Client: How does a nanobody grip a site that mixes greasy helical side chains with a strand and loop whose polar backbone needs hydrogen-bond partners? My target is an SCP2 domain-containing protein from Streptomycetaceae.

Target: MSLSSAHVTEAVAAAAEKSPEWRAAGATVRLVLTDLDTEVTLDAEGRPTTEEPAQVLRVSWSDLRDLTAGRRSFLRTVTSKRLSARGPVMQTFAVGQALATLSLDH

Starting nanobody: EVQLLESGGGEVQPGGSLRLSCAASGFTISGRIMSWYRQAPGKQREWVSTIFTNGNTFYAESVKGRFTISRDNAKNTLYLQMSSLRAEDTAVYYCAKLELKDEYYLDADGLKIYWGQGTLVTVKP

In silico complex, binder last:
């Protein structure tokens, strides 16, 4: 397995597990990291799962880091064509706000 | 034409309360997705709260338990009741109407946002 891919997916899962916003969004989410050609599916507790996701978000790893660092808002990330999502859109906004709170920087 | 006019901003002491109003014209607020955003000096505009077509409400973690979004369909007006105000709540608050092309797919092409002019809230030190 790719060491880079494993580290990225582990970092996202660990951050999601610590996020009350992620838990409050209450969704199983697949994050498709478009620049790394990898994906991770996380349940509402931030744990990797094989369940079918209610939400599928497509975003580059670099844009996800900009979002989590506060350099760009979730709304701006969508309107600048950096993120798209499939799933009930009400839930997408909750997931997007939760993404913005993740601590991904080392 | 869609118009959103915020009011109710002002100066308040820490721990105080304010109610913001957003009078909508050119559309009926019921059955629409309406939001509040805020922008502090030198910062990007950030999401505060959304009320969906079915009446479900959502809040940024930083305001949860202190702010309440609501609407009065008869007055065609959106509200934000703010309590337990803190210095970090100081910002220009904006009302927004969000239009979605699809209930199950979100991207840049499917999202249109109409902004109000903003109302300033200052929480004194």
């Amino acid at each position: 397995m790719s060491l880079s891919s494993a580290h990225v997916t582990e970092a996202v899962a660990a951050a999601a597990e610590k996020s009350p916003e992620w838990r409050a969004a209450g969704a199983t989410v697949r994050l498709v990291l478009t620049d790394l050609d990898t994906e991770v599916t996380l349940d509402a507790e931030g744990r990797p799962t094989t369940e079918e996701p209610a939400q599928v978000l497509r975003v580059s790893w670099s844009d996800l880091r900009d979002l989590t660092a506060g350099r760009r808002s979730f709304l701006r990330t969508v309107t600048s064509k950096r993120l798209s999502a499939r799933g009930p859109v009400m839930q997408t906004f909750a997931v997007g706000q939760a993404l913005a709170t993740l601590s991904l920087d080392h | 034409e869609v118009q959103l006019l915020e009011s109710g901003g002002g100066e308040v002491q820490p721990g105080g309360s304010l109610r913001l109003s957003c009078a909508a014209s050119g559309f009926t607020i019921s059955g629409r997705i309406m939001s509040w955003y805020r922008q502090a000096p030198g910062k990007q505009r950030e999401w505060v709260s959304t009320i969906f077509t079915n009446g479900n409400t959502f809040y940024a973690e930083s305001v949860k338990g202190r702010f309440t979004i609501s609407r009065d369909n008869a007055k065609n007006t959106l509200y934000l009741q703010m309590s337990s105000l803190r210095a970090e709540d100081t910002a220009v608050y904006y009302c927004a109407k969000l239009e979605l092309k699809d209930e199950y797919y979100l991207d840049a092409d499917g999202l249109k946002i109409y902004w109000g002019q903003g109302t300033l809230v200052t929480v004194k030190p």

Consultant: The structures and binding effects here are model predictions, so experiments might show something different. Numbering is sequential along each chain. Initially, the binder's CDR3 pairs with the backbone of target Ala85, Gly87 and Val89, its CDR2 covers target Met90 and Phe93, and its framework meets target Leu75. Each variant is made from the best binder so far, the template.

Client: What do Leu106→Ser and Asp109→Thr do in CDR3?

Consultant: The variant is far less likely to bind, by the model. Binder Leu106 nestles among target Phe74, Val78, Val89 and Thr92, while binder Asp109 only grazes target Lys81. No reliable complex emerges afterward. Small, polar serine probably leaves that hydrophobic pocket unfilled, though the substitutions are not separated.

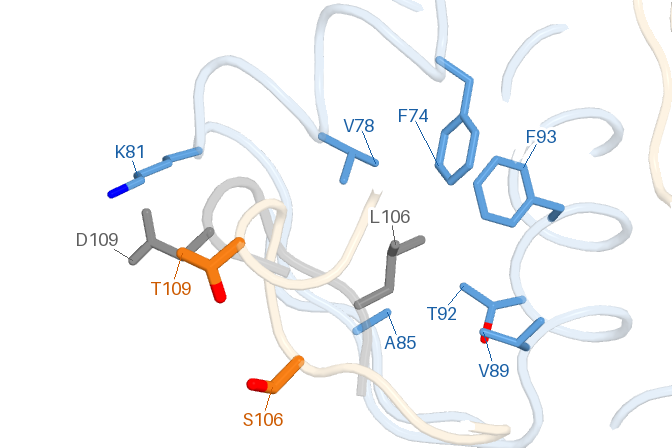
Leu106→Ser and Asp109→Thr, with old side chains gray, new ones orange, and target residues including Phe74, Val78 and Lys81 blue. These views use one predicted model apiece and draw its polar contacts as dashes; the discussion ignores those that don't recur across predictions.

Client: And Asn56→Thr, Leu106→Gln and Asp107→Met?

Consultant: Binding is again far less likely, with no convincing modelled arrangement. In the template, CDR2's Asn56 has no steady partner and Asp107 rests on target Ser84. I suspect the cost of burying glutamine's amide in the pocket, but the other substitutions may contribute.

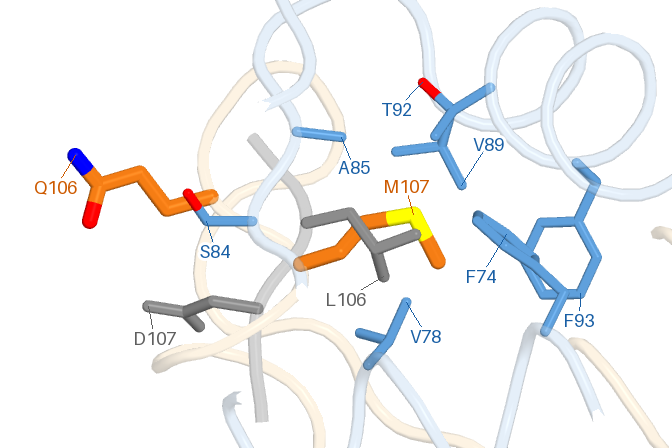
Leu106→Gln and Asp107→Met beside target Phe74, Val78, Ser84 and Val89.

Client: What about Leu106→Phe alone?

Consultant: Predicted binding is about the same, so the template stays. The ring keeps leucine's contacts and the backbone bond to target Ala85, and also reaches target Leu75 and Phe93. The pocket apparently accepts a larger hydrophobe, although the added contacts bring no clear benefit.

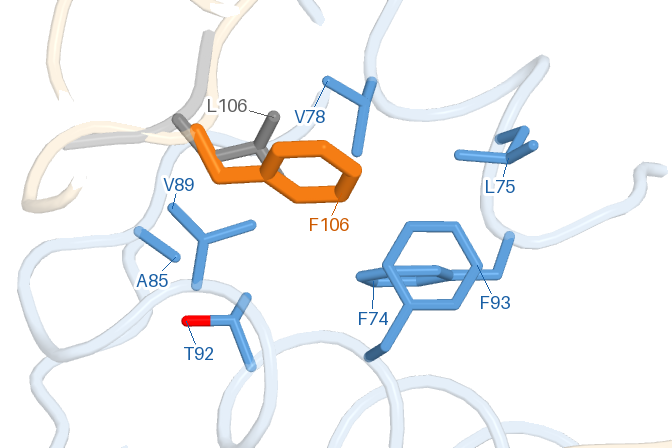
Leu106→Phe among target Phe74, Leu75, Val78 and Phe93.

Client: How do Leu98→Ile and Leu111→Tyr fare in CDR3?

Consultant: The model makes this variant far less likely to bind. Binder Leu98 lies against target Phe93, and binder Leu111 skims target Leu75, Val78 and Thr79. The variant has no dependable placement. Altered branching or added bulk might disturb the loop, but the contacts cannot settle it.

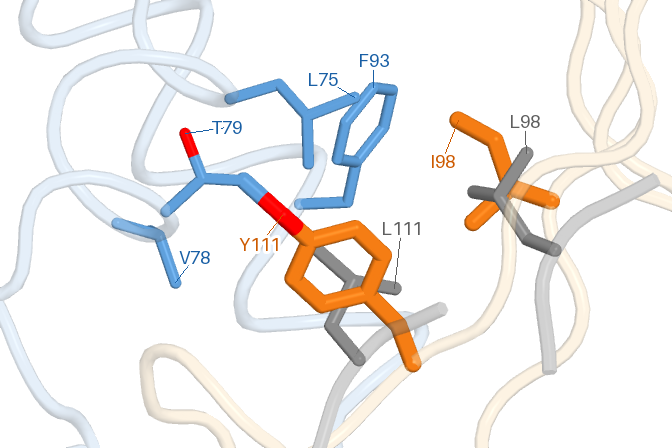
Leu111→Tyr and Leu98→Ile near target Leu75, Val78, Thr79 and Phe93.

Client: What happens with Tyr104→Asn and Asp107→Ser?

Consultant: This variant is predicted to bind more tightly and becomes the template. Binder Asn104 gives up the ring's packing against target Gly87 and Pro88 but keeps the backbone bond to Gly87, and binder Ser107 eases away from target Ser84. Elsewhere, binder Asp102 gains a salt bridge to target Arg86, and binder Phe52 reaches target Val89. Smaller side chains may let the loop settle better.

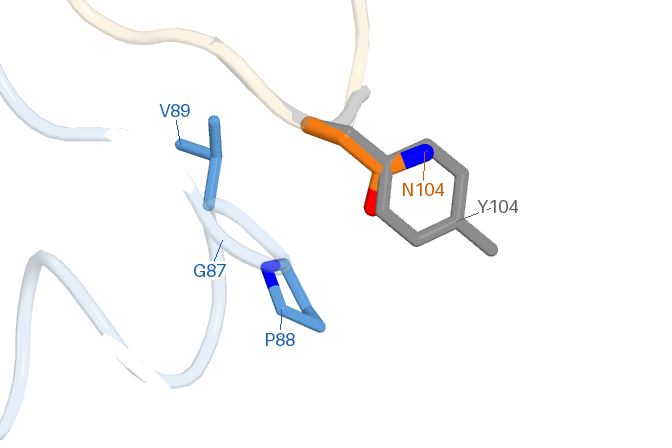
Tyr104→Asn beside target Gly87, Pro88 and Val89.

Client: And Asp102→Leu, Asn104→Gln and Ser107→Arg?

Consultant: Expected binding is essentially unchanged, and none is kept. The salt bridge to target Arg86 disappears, binder Gln104 retains the backbone bond, and binder Arg107 leans on target Ser84. That bridge seems dispensable, unless the other substitutions compensate.

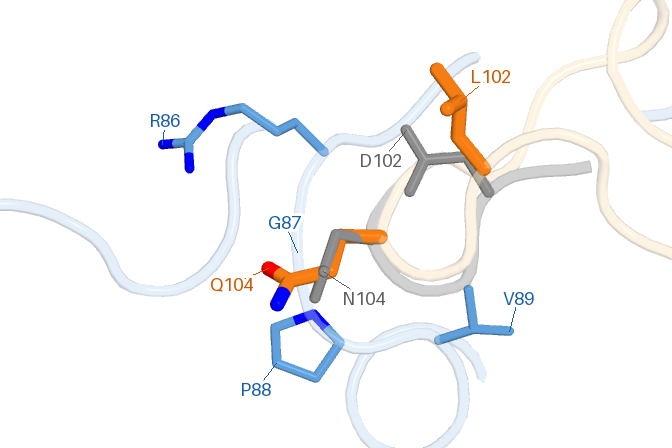
Asn104→Gln and Asp102→Leu near target Arg86, Gly87 and Pro88.

Client: What does Asn104→Asp do?

Consultant: It leaves predicted binding about level, so asparagine stays. The bond to target Gly87 survives. It uses only backbone atoms, which probably explains why a similarly shaped, charged side chain is tolerated.

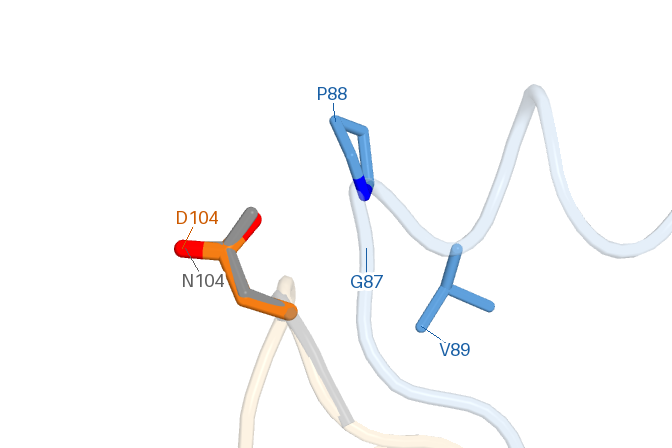
Asn104→Asp beside target Gly87, Pro88 and Val89.

Client: How about Leu98→Ile, Asp102→Asn and Tyr105→Gly?

Consultant: The variant is predicted to bind more weakly. Binder Ile98 still meets target Phe93, which casts suspicion on Leu111→Tyr in the earlier pair. Binder Asn102 loses the salt bridge, and glycine cannot reproduce tyrosine's packing along target Ser84, Ala85 and Arg86. Lost strand coverage and a floppier loop are plausible causes.

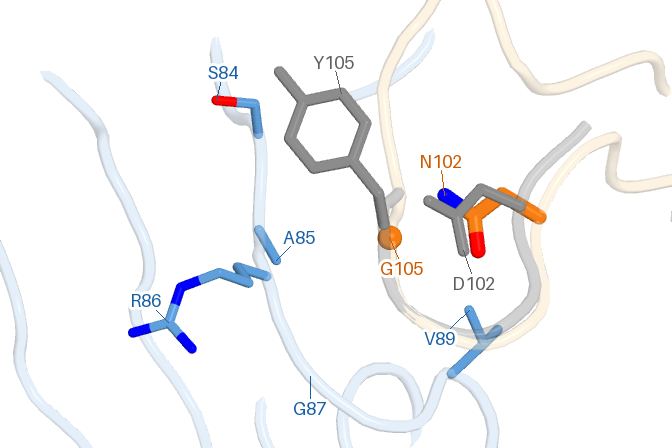
Tyr105→Gly and Asp102→Asn along target Ser84, Ala85 and Arg86.

Client: What about Glu103→Val, Tyr105→Asn and Leu106→Glu?

Consultant: Binding becomes far less likely, by the model, which finds no trustworthy complex. In the template, these positions respectively bond to target Val89, cover the strand and fill the pocket. Burying a carboxylate among hydrophobic side chains is probably costly, consistent with the other polar replacements of binder Leu106, though none comes alone.

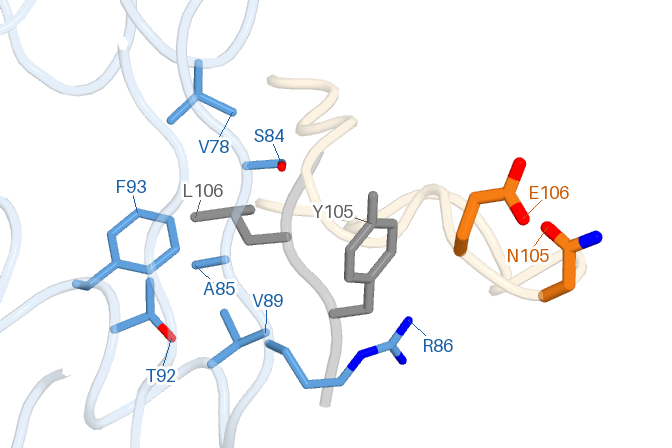
Leu106→Glu and Tyr105→Asn, laid onto the template's pose, near target Val78, Arg86 and Phe93.

Client: And Glu103→Pro?

Consultant: It is predicted to bind more tightly, and proline joins the template. The backbone bond to target Val89 persists, presumably through proline's carbonyl, since it has no amide hydrogen. Binder Trp47 gains target Phe93, and binder Tyr59 forms a backbone hydrogen bond with target Gln97, although the salt bridge to target Arg86 goes. Proline may hold the loop in a suitable shape.

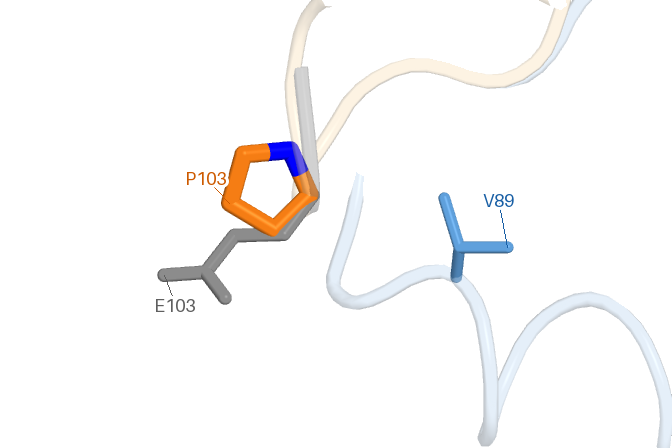
Glu103→Pro beside target Val89.

Client: What does Asn56→Trp do in CDR2?

Consultant: The model expects it to bind more weakly. In this template, binder Asn56 sits against target Met90, which tryptophan hardly reaches. Binder Trp47 and Thr50 also lose target Phe93 as other contacts form, suggesting that the bulky ring shifts how the nanobody sits.

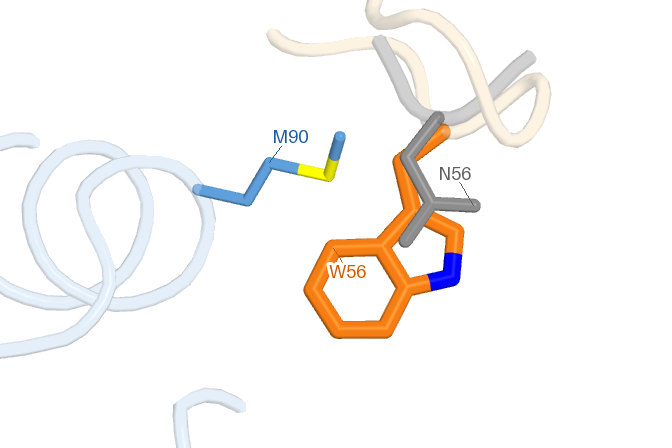
Asn56→Trp beside target Met90.

Client: And Phe52→Tyr with Phe58→Val?

Consultant: This pair is predicted to bind more weakly. Between them, these CDR2 phenylalanines cover target Val89, Met90, Phe93 and Ala94, whereas their replacements keep only Met90. An added hydroxyl and a shortened side chain probably match this nonpolar surface less well.

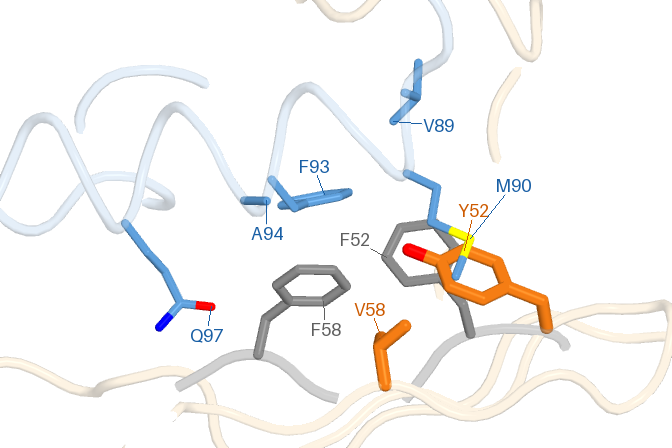
Phe52→Tyr and Phe58→Val near target Val89, Met90, Phe93 and Ala94.

Client: What about Phe52→Tyr, Asn54→Ile and Phe58→Tyr?

Consultant: Computed binding is weaker here too. Both tyrosines touch only target Met90, and binder Ile54 loses asparagine's contact with it. Keeping the rings is apparently insufficient, but both variants share Phe52→Tyr, so the effect at binder position 58 remains uncertain.

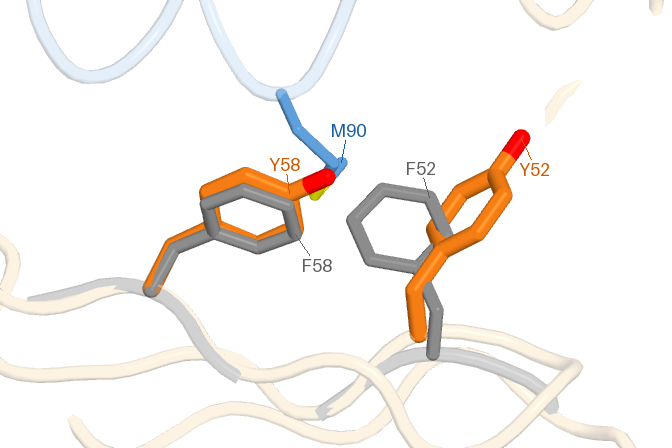
Phe58→Tyr and Phe52→Tyr beside target Met90, with the old binder laid onto the new pose.

Client: How do Asn56→Gly and Leu106→Phe fare?

Consultant: The variant is predicted to bind more tightly, and both carry forward. Binder Phe106 adds target Leu75 to its pocket contacts, while binder Gly56 only brushes target Met90. Phenylalanine alone is neutral in the starting design, so the gain could reflect glycine, the intervening substitutions or their combination.

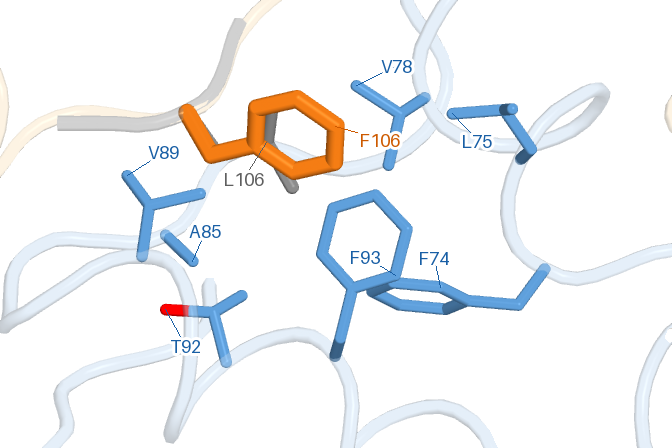
Leu106→Phe among target Phe74, Leu75, Val89 and Phe93.

Client: And Gly31→Ser, Arg32→Ser and Asp102→Ser?

Consultant: Modelled binding is tighter, making this the template. Binder positions 31 and 32, in CDR1, have no steady target contact before or after. Binder Ser102 still grazes target Val89 but no longer Arg86. The contacts do not explain this gain.

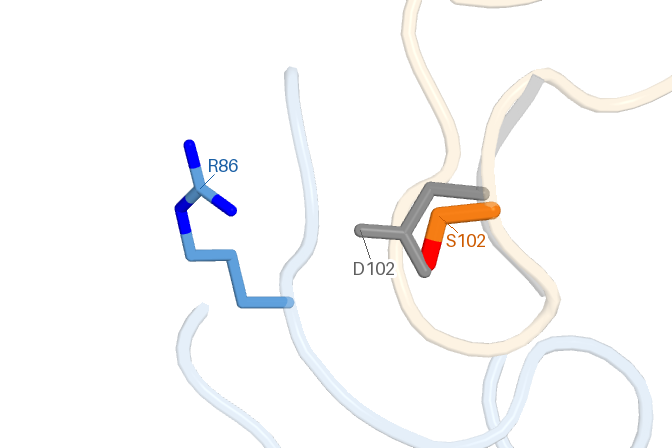
Asp102→Ser near target Arg86.

Client: What happens with Asn104→Trp and Phe106→Tyr?

Consultant: The variant is predicted to bind far more weakly. Both positions keep their backbone bonds, and binder Trp104 adds target Pro88, but binder Tyr106 loses target Leu75 and Phe93. Binder Tyr105 also leaves target Arg86. A hydroxyl may be unwelcome in the pocket, though tryptophan's bulk could share the blame.

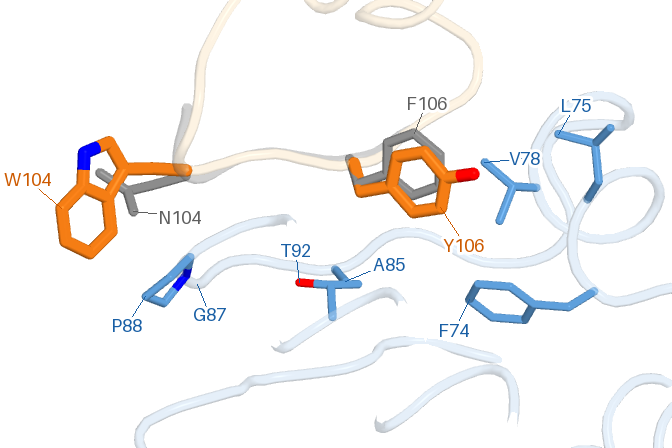
Phe106→Tyr and Asn104→Trp near target Phe74, Leu75, Gly87 and Pro88.

Client: Which design comes out best overall?

Consultant: The one carrying Gly31→Ser, Arg32→Ser, Asn56→Gly, Asp102→Ser, Glu103→Pro, Tyr104→Asn, Leu106→Phe and Asp107→Ser. It is predicted to bind far more tightly than the starting nanobody, with a confidently modelled interface.

Final nanobody: EVQLLESGGGEVQPGGSLRLSCAASGFTISSSIMSWYRQAPGKQREWVSTIFTNGGTFYAESVKGRFTISRDNAKNTLYLQMSSLRAEDTAVYYCAKLELKSPNYFSADGLKIYWGQGTLVTVKP

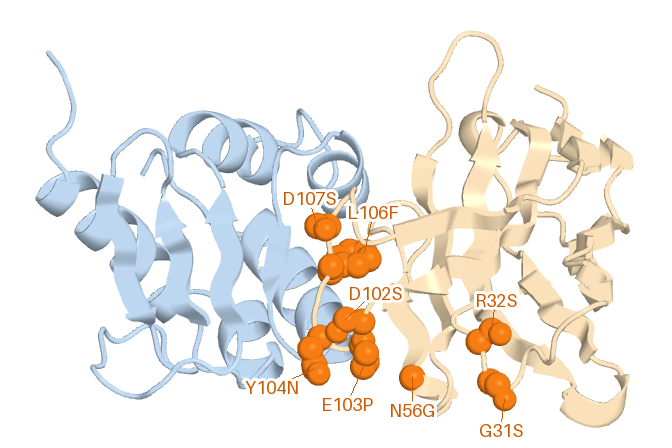
The whole final complex, with the target pale blue, the binder pale orange, and side chains that differ from the start as orange spheres.

Client: So what does this target want from a binder?

Consultant: The predictions favor a CDR3 whose positions 103, 104 and 106 pair with the backbone of target Val89, Gly87 and Ala85. On the binder, that goes with proline at 103, a modest polar residue at 104, tyrosine at 105 over the strand, and leucine or phenylalanine at 106 in the pocket. They also favor keeping binder Phe52 and Phe58 over target Met90 and Phe93, a small residue at binder position 56, and framework Trp47 against target Leu75 and Phe93.

Above all, they argue against polar or charged groups at binder position 106. Tryptophan at 56 is also disfavored, as are tyrosine at 52 or 111 and glycine at 105. Apart from tryptophan at 56, these warnings rest on combined substitutions.